The target is a plasmid stabilization protein from Cyanophyceae, the cyanobacteria. Its binding site combines an exposed strand edge with a hydrophobic patch on the neighbouring helices, bordered by charged side chains.

Target sequence: MRRYIISVPALQDLQEIIDYFAQTNVETGDKFINKFDAWCQKLRSFPAIGKRYNGVYPGLRGVLIDEYIMFYRVTDDLVEIVRIVHGKRDLLSLFQ

The binder is a nanobody, which starts as: DVQLVESGGGVVQPGGSLRLSCVASGYKYAFIDMGWYRQAPGKEREKVAHILLVNRTNYADSAKGRFTISRDESKNTVYLQMNSLRPEDTAAYYCRAQEGSLGDYYWGQGTLVTVSS

The predicted pose of the binder on its target:
Amino acid sequence: MRRYIISVPALQDLQEIIDYFAQTNVETGDKFINKFDAWCQKLRSFPAIGKRYNGVYPGLRGVLIDEYIMFYRVTDDLVEIVRIVHGKRDLLSLFQ
Amino acid sequence: DVQLVESGGGVVQPGGSLRLSCVASGYKYAFIDMGWYRQAPGKEREKVAHILLVNRTNYADSAKGRFTISRDESKNTVYLQMNSLRPEDTAAYYCRAQEGSLGDYYWGQGTLVTVSS
């Protein structure tokens, strides 16, 4: 079972999402964090479960959390959470 | 390599306050857990408070209502605000950070807190 790690940009993305929910619906923010945590644990056992986004960045995969995509990469020993972005965002410009 | 540096310890009278800081450097990834432990002379090291992703917090019973852990949004710096200090809070206080989901803990050198009349 691989460990997971979170990139600094992904932590910043997560914080912005939670700050948004804190202004609108705190319960939604708590549920989002729980789903995020659950996905991080699942990816340790099933790293290939996420959709491939090779057109955005080589080796990139993603899973959905509500209207957001949690992007990650799988390396030899790690699942790295790379970004967490709204699904309607321009994905190519995000990784350029 | 990851380094944690604590500061803010000192000597205070009972009922006083101190604010501890822990500054992380040399990290490549975000910390999923940062927190404070303490060790009084002759005792085992014990958890005081920790802060998880997005400022979720957890406190030991001895700290609830008196201590507050917080985190600087733009830096990997963690604070412990200690109010209403008692002689039994006298200890070396250590910062600990966890980078990954498995066992990669980093410890600071400690900062001494002495509460005496």

All structures and effects described here are computed predictions, plausible but untested by experiment. Numbering runs sequentially along each chain and follows no antibody scheme.

At the start, binder Ala30 in CDR1 and Ser101 in CDR3 make backbone hydrogen bonds to the target strand at Ile6 and Tyr4, while CDR2 reaches over the helices. Each round modifies the parent, meaning the best design so far.

Round 1 puts arginine in place of Tyr29, which rests on target Ile5, and glycine in place of Ser101, which contacts target Tyr4 and Arg44. For this binder, the pair is predicted to hinder binding and is dropped. The model cannot place the variant reliably, and either replacement could be responsible.

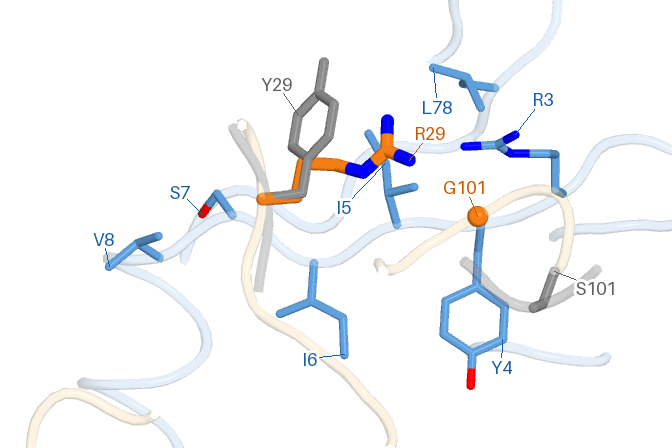
Arginine for Tyr29 and glycine for Ser101, overlaid on the parent's pose near target Tyr4 and Ile5, with old side chains gray, new ones orange and target residues blue. Throughout, dashed lines are the polar contacts of just the one model drawn; only those that persist from model to model count as bonds in the text.

Round 2 tries isoleucine in place of Leu53, which touches target Ile6, and glycine in place of Leu102, which lies against target Arg3 and Arg44. The predicted call is little change, so the parent stays. Ile53 reaches target Leu11 and Phe36, Gly102 only grazes target Arg3, and Ser101 gains a hydrogen bond to target Arg44. Gains and losses may cancel.

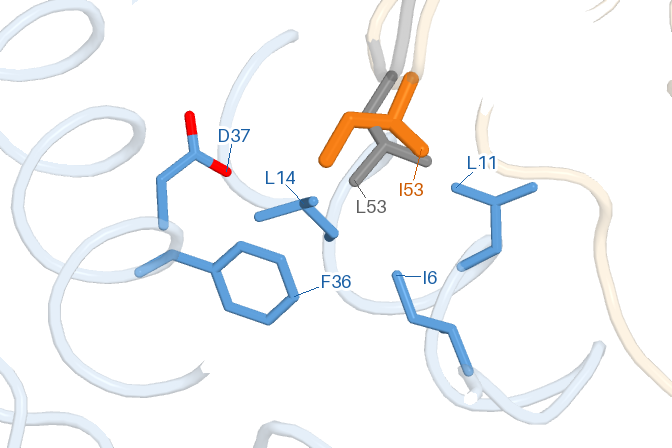
Isoleucine for Leu53, near target Ile6, Leu11 and Phe36.

Round 3 puts arginine in place of Tyr27, a CDR1 residue with no lasting target contact. As far as predicted binding goes, this is beneficial, and the variant becomes the parent. Arg27 only brushes target Val8 and Leu11, but Tyr29 now meets target Ile6 and Arg56 hydrogen-bonds to the backbone of target Asp30. The benefit may therefore be indirect.

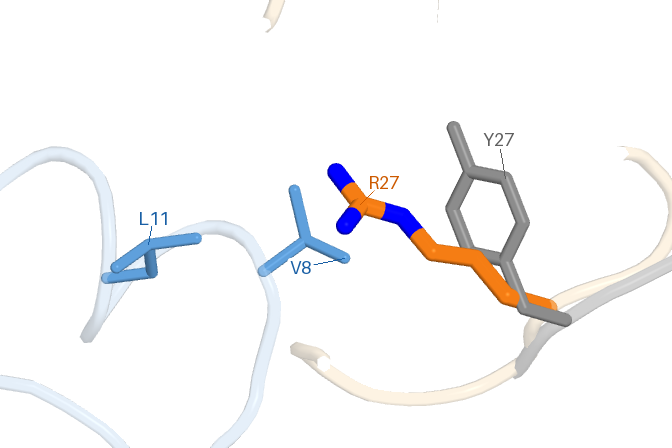
Arginine for Tyr27, near target Val8 and Leu11.

Round 4 combines arginine in place of Ile32, which sits on target Ile6, with tryptophan in place of Leu102, beside target Arg3 and Arg44. The combination is expected to hinder binding severely and is discarded. No dependable pose emerges. A charge on a hydrophobic surface or a crowded indole ring could each be the cause.

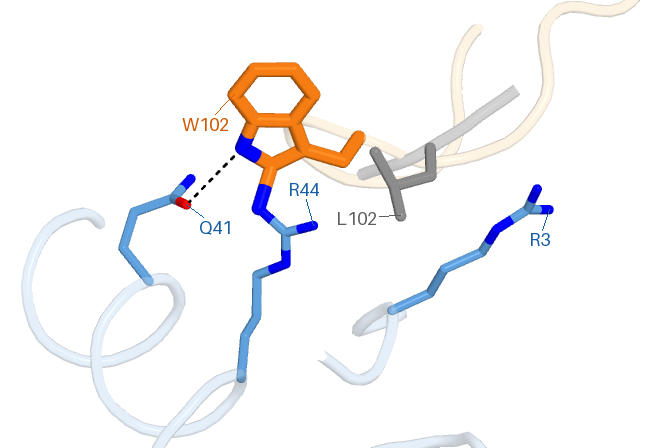
Tryptophan for Leu102, near target Arg3, Gln41 and Arg44.

Round 5 tries serine in place of Asp104, the CDR3 residue that forms a salt bridge with target Arg3. The prediction is essentially unchanged binding, and aspartate stays. Ser104 hydrogen-bonds to the same arginine, which suggests that a neutral polar partner suffices here.

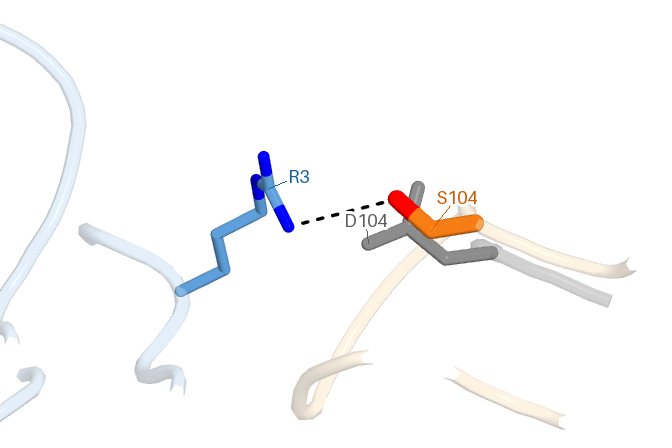
Serine for Asp104, beside target Arg3.

Round 6 revisits that salt bridge with glutamate in place of Asp104. For modelled binding, the replacement is neutral and is not kept. The longer side chain retains the bridge and also leans on target Arg3, apparently to no advantage.

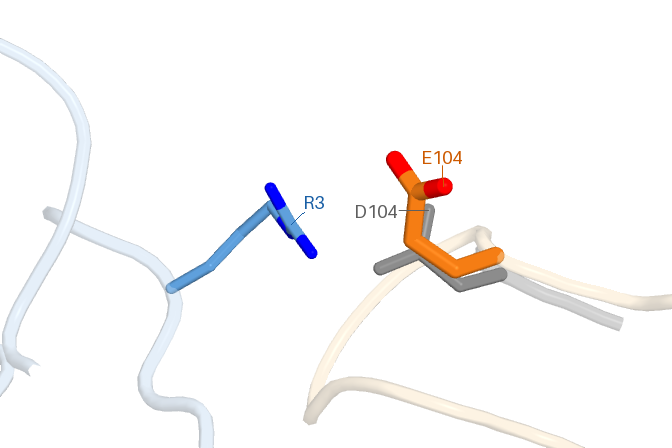
Glutamate for Asp104, beside target Arg3.

Round 7 tests isoleucine in place of Leu53 alone, at the CDR2 contact with target Ile6. For this binder, it is predicted to be binding-neutral, and leucine stays. Ile53 shifts to target Leu11, Leu14 and Phe36, while Tyr29 loses target Ile6. One set of hydrophobic contacts seems to be traded for another.

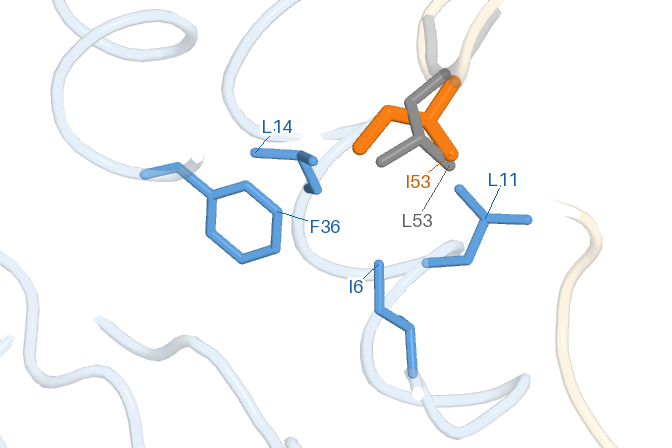
Isoleucine for Leu53, among target Ile6, Leu11, Leu14 and Phe36.

Round 8 puts serine in place of Gly100, which skims target Tyr4 and Ile5, and glutamate in place of Leu102, which rests on target Arg3 and Arg44. The predicted call is enhanced binding, and both are carried forward. Both new residues lie against target Arg3, Glu102 forms a salt bridge with target Arg44, and Ile32 gains target Tyr4. An acid plausibly suits these arginines better than leucine does, though the credit cannot be divided.

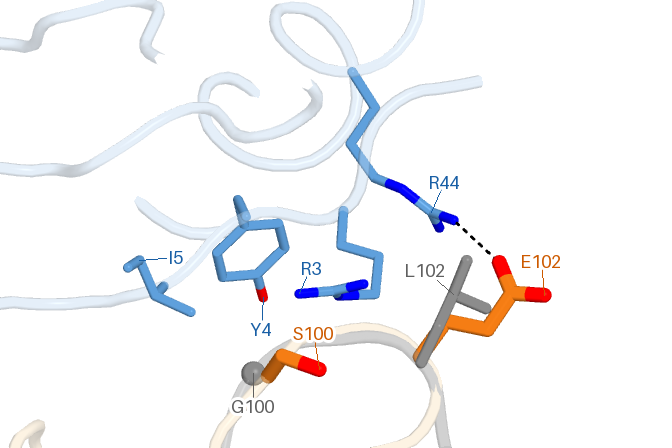
Serine for Gly100 and glutamate for Leu102, near target Arg3, Tyr4 and Arg44.

Round 9 tries histidine in place of Val54, which nestles against target Leu14, Ile18 and Ile33. As far as computed binding goes, this is neutral, and the parent stands. His54 keeps target Ile33 and hydrogen-bonds to target Asp37, while Leu53 and framework Glu73 pick up target Leu11. These gains may just repay the lost hydrophobic packing.

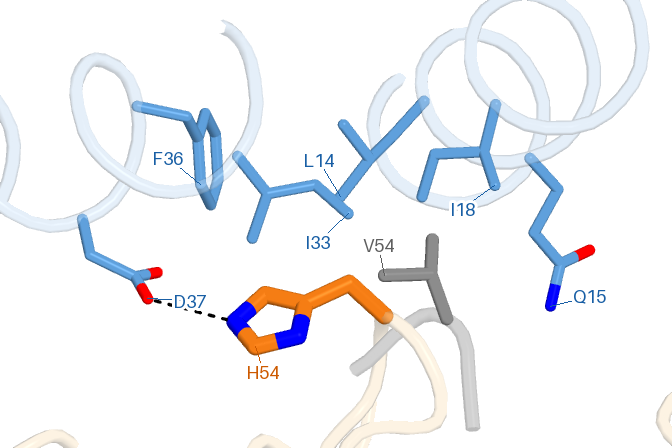
Histidine for Val54, near target Leu14, Ile18, Ile33 and Asp37.

Round 10 pairs threonine in place of Tyr29, which covers target Ile5 and Ile6, with serine in place of Asp104, the partner of target Arg3. The pair is predicted to hinder binding greatly and is rejected. The variant has no trustworthy pose. Since Ser104 is tolerated in an earlier parent, suspicion falls on losing the aromatic ring, although Thr29 is not tested alone.

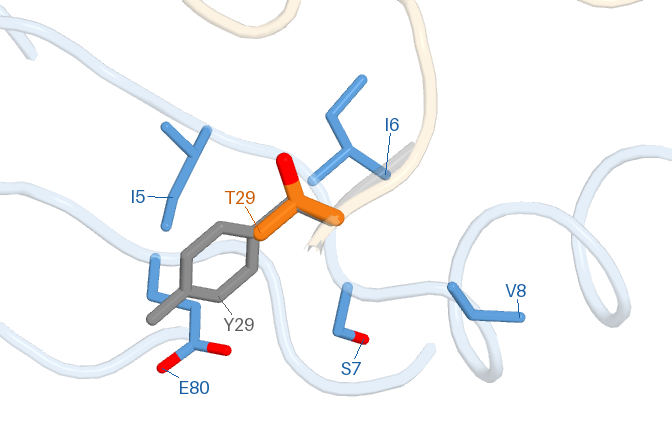
Threonine for Tyr29, near target Ile5, Ile6 and Glu80.

Round 11 puts glycine in place of Glu99, a CDR3 residue that hardly reaches target Ile5. The prediction is sharply reduced binding, so glutamate stays. The model finds no convincing placement, and so faint a contact cannot explain the loss. Glycine may loosen the loop that presents Ser101 and Glu102.

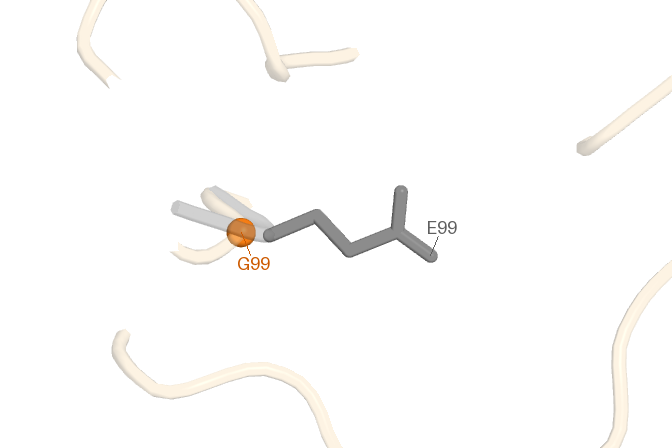
Glycine for Glu99, overlaid on the parent's pose, with no target residue close enough to draw.

Round 12 introduces aspartate in place of Ser100, which touches target Arg3, and asparagine in place of Ser101, which hydrogen-bonds to target Tyr4 and Arg44. For expected binding, this is highly detrimental, and neither is kept. The pose is again uncertain. Larger side chains may disturb the close approach of CDR3 to the strand.

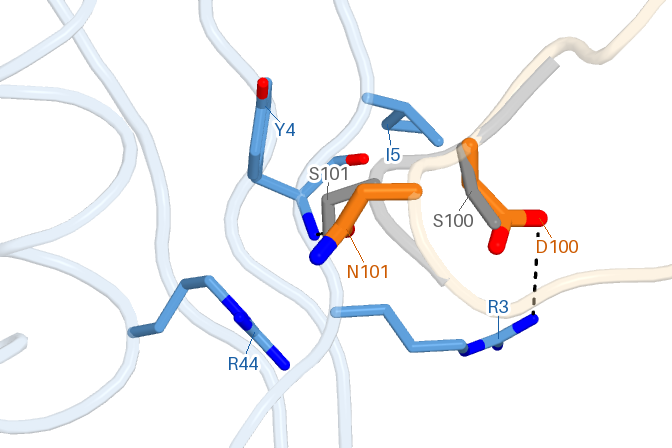
Aspartate for Ser100 and asparagine for Ser101, near target Arg3, Tyr4 and Arg44.

Round 13 combines isoleucine in place of Leu53, now on target Ile6 and Leu14, with histidine in place of Val54, on target Leu14, Ile18 and Ile33. For this binder, the pair is predicted to help binding, giving a new parent. Ile53 keeps leucine's contacts, adds target Leu11 and hydrogen-bonds through its backbone to target Gln15. His54 lies against target Ile33 and Phe36 and hydrogen-bonds to target Asp37. Arg56 also gains a salt bridge with target Asp30, and Glu73 meets target Leu11. Each replacement is neutral when tried singly, so they may cooperate, with isoleucine covering the hydrophobic patch as histidine turns toward the acid.

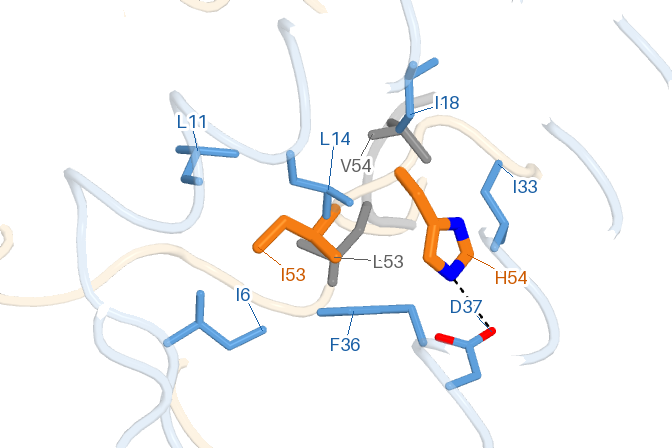
Isoleucine for Leu53 and histidine for Val54, among target Leu11, Leu14, Ile33, Phe36 and Asp37.

Round 14 puts valine in place of Ser101, whose backbone and hydroxyl both bond to the backbone of target Tyr4. The predicted call is much weaker binding, and serine stays. Val101 loses those bonds and only grazes target Arg3 and Arg44, while Ile32 slips off target Tyr4. A branched side chain without a hydroxyl probably fits poorly against the strand edge.

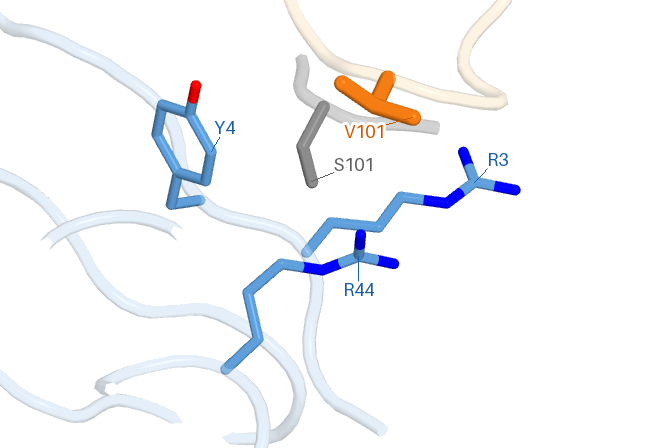
Valine for Ser101, near target Arg3, Tyr4 and Arg44.

Round 15 tries glutamine in place of Glu99, which lightly brushes target Tyr4 and Ile5. As far as modelled binding goes, this is beneficial, and it joins the parent. Gln99 touches the same residues just as faintly, so the contacts do not explain the gain. Perhaps glutamine supports the loop in a way glycine cannot, while shedding an unhelpful charge.

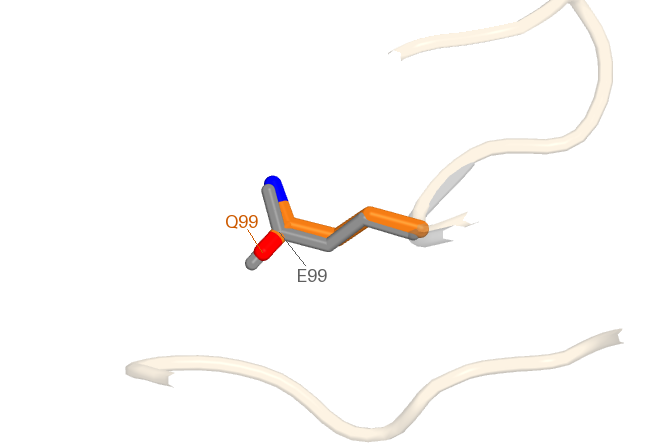
Glutamine for Glu99, with no target residue near enough to show.

Round 16 puts glutamate in place of Gln99, at the fringe of target Tyr4 and Ile5, and leucine in place of Glu102, the salt-bridge partner of target Arg44. These reversions are expected to hinder binding and are dropped. Leu102 still meets target Arg3 and Arg44 but offers no charge, and Ser101 loses its packing with target Arg44. The missing bridge may matter, although undoing Gln99 could account for the decline by itself.

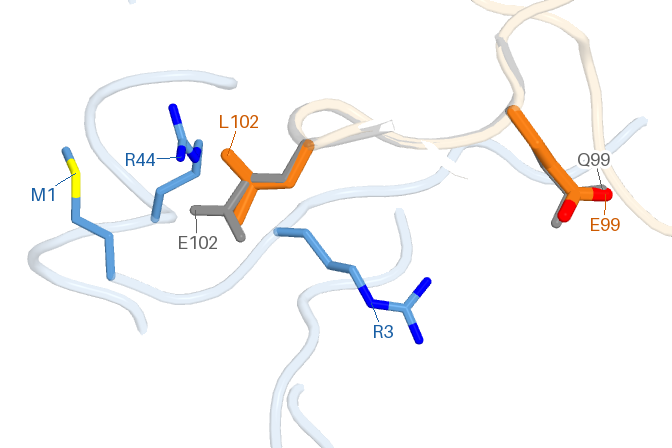
Glutamate for Gln99 and leucine for Glu102, with target Met1, Arg3 and Arg44.

Round 17 tries serine in place of Arg56, which bonds to target Asp30 and Asn34 and lies along target Ile33. The prediction is reduced binding, so arginine stays. Ser56 makes no persistent contact, probably because it is too short to reach the helix and has no charge to attract the aspartate.

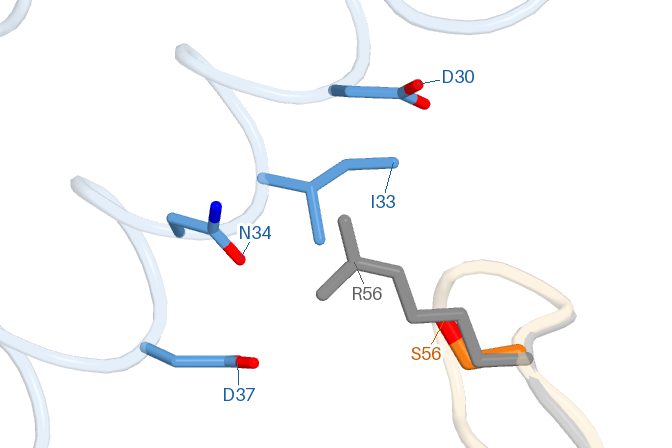
Serine for Arg56, near target Asp30, Ile33 and Asn34.

Round 18 puts leucine in place of Ile53, which contacts target Ile6, Leu11, Leu14 and Gln15, and arginine in place of Ser101, the partner of target Tyr4. For predicted binding, this is strongly detrimental, and the parent stands. Leu53 scarcely reaches the patch, Arg101 lacks the strand bonds and sits near the like charge of target Arg44, and Arg56 lets go of target Asp30. New CDR1 contacts with target Ser7 and Val8 do not compensate. Repulsion and lost packing may both contribute.

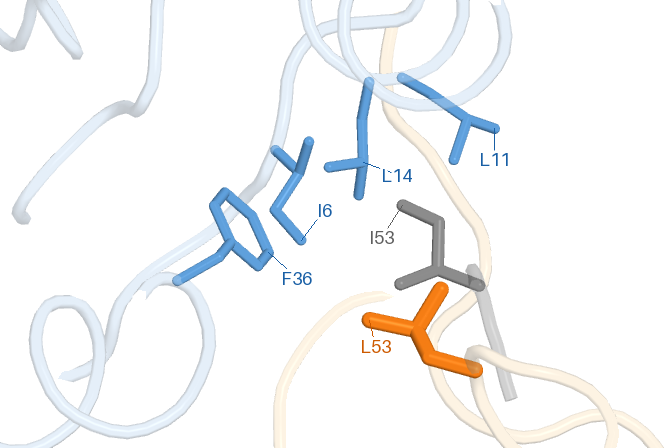
Leucine for Ile53, near target Ile6, Leu11, Leu14 and Phe36.

The best design comes from round 15 and is predicted to bind far better than the start. It carries the replacements Arg27, Ile53, His54, Gln99, Ser100 and Glu102, and its interface is modelled with confidence.

Final sequence: DVQLVESGGGVVQPGGSLRLSCVASGRKYAFIDMGWYRQAPGKEREKVAHILIHNRTNYADSAKGRFTISRDESKNTVYLQMNSLRPEDTAAYYCRAQQSSEGDYYWGQGTLVTVSS

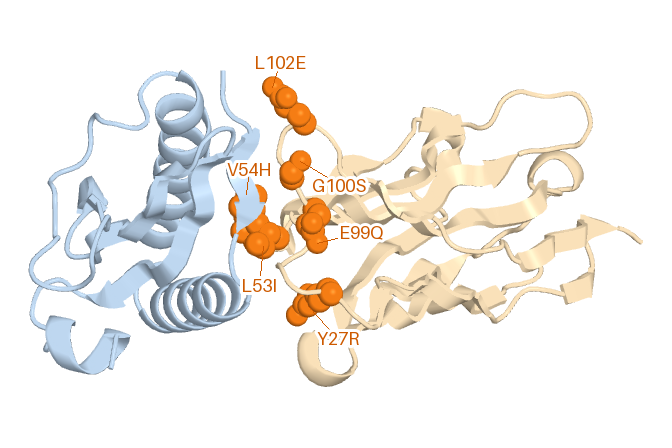
The whole final complex, with the target pale blue, the binder pale orange and side chains that differ from the start as orange spheres.

The predictions favor a binder that holds the target strand through backbone bonds from Ala30 and Ser101, with serine's small hydroxyl side chain at 101 and with aromatic Tyr29 and aliphatic Ile32 covering target Ile5 and Ile6. On the helices, they favor hydrophobic Ile53 together with hydrogen-bonding His54, and the long, positive Arg56 facing target Asp30. Near target Arg3 and Arg44, they favor acidic Glu102 alongside Ser100, while binder position 104 accepts either acid or serine. Arg27 and Gln99 are preferred despite making little contact.

They disfavor glycine at binder position 99, serine at 56, and every tested variant that gives up Tyr29, Ile32 or Ser101, though of those three only Ser101 is replaced on its own.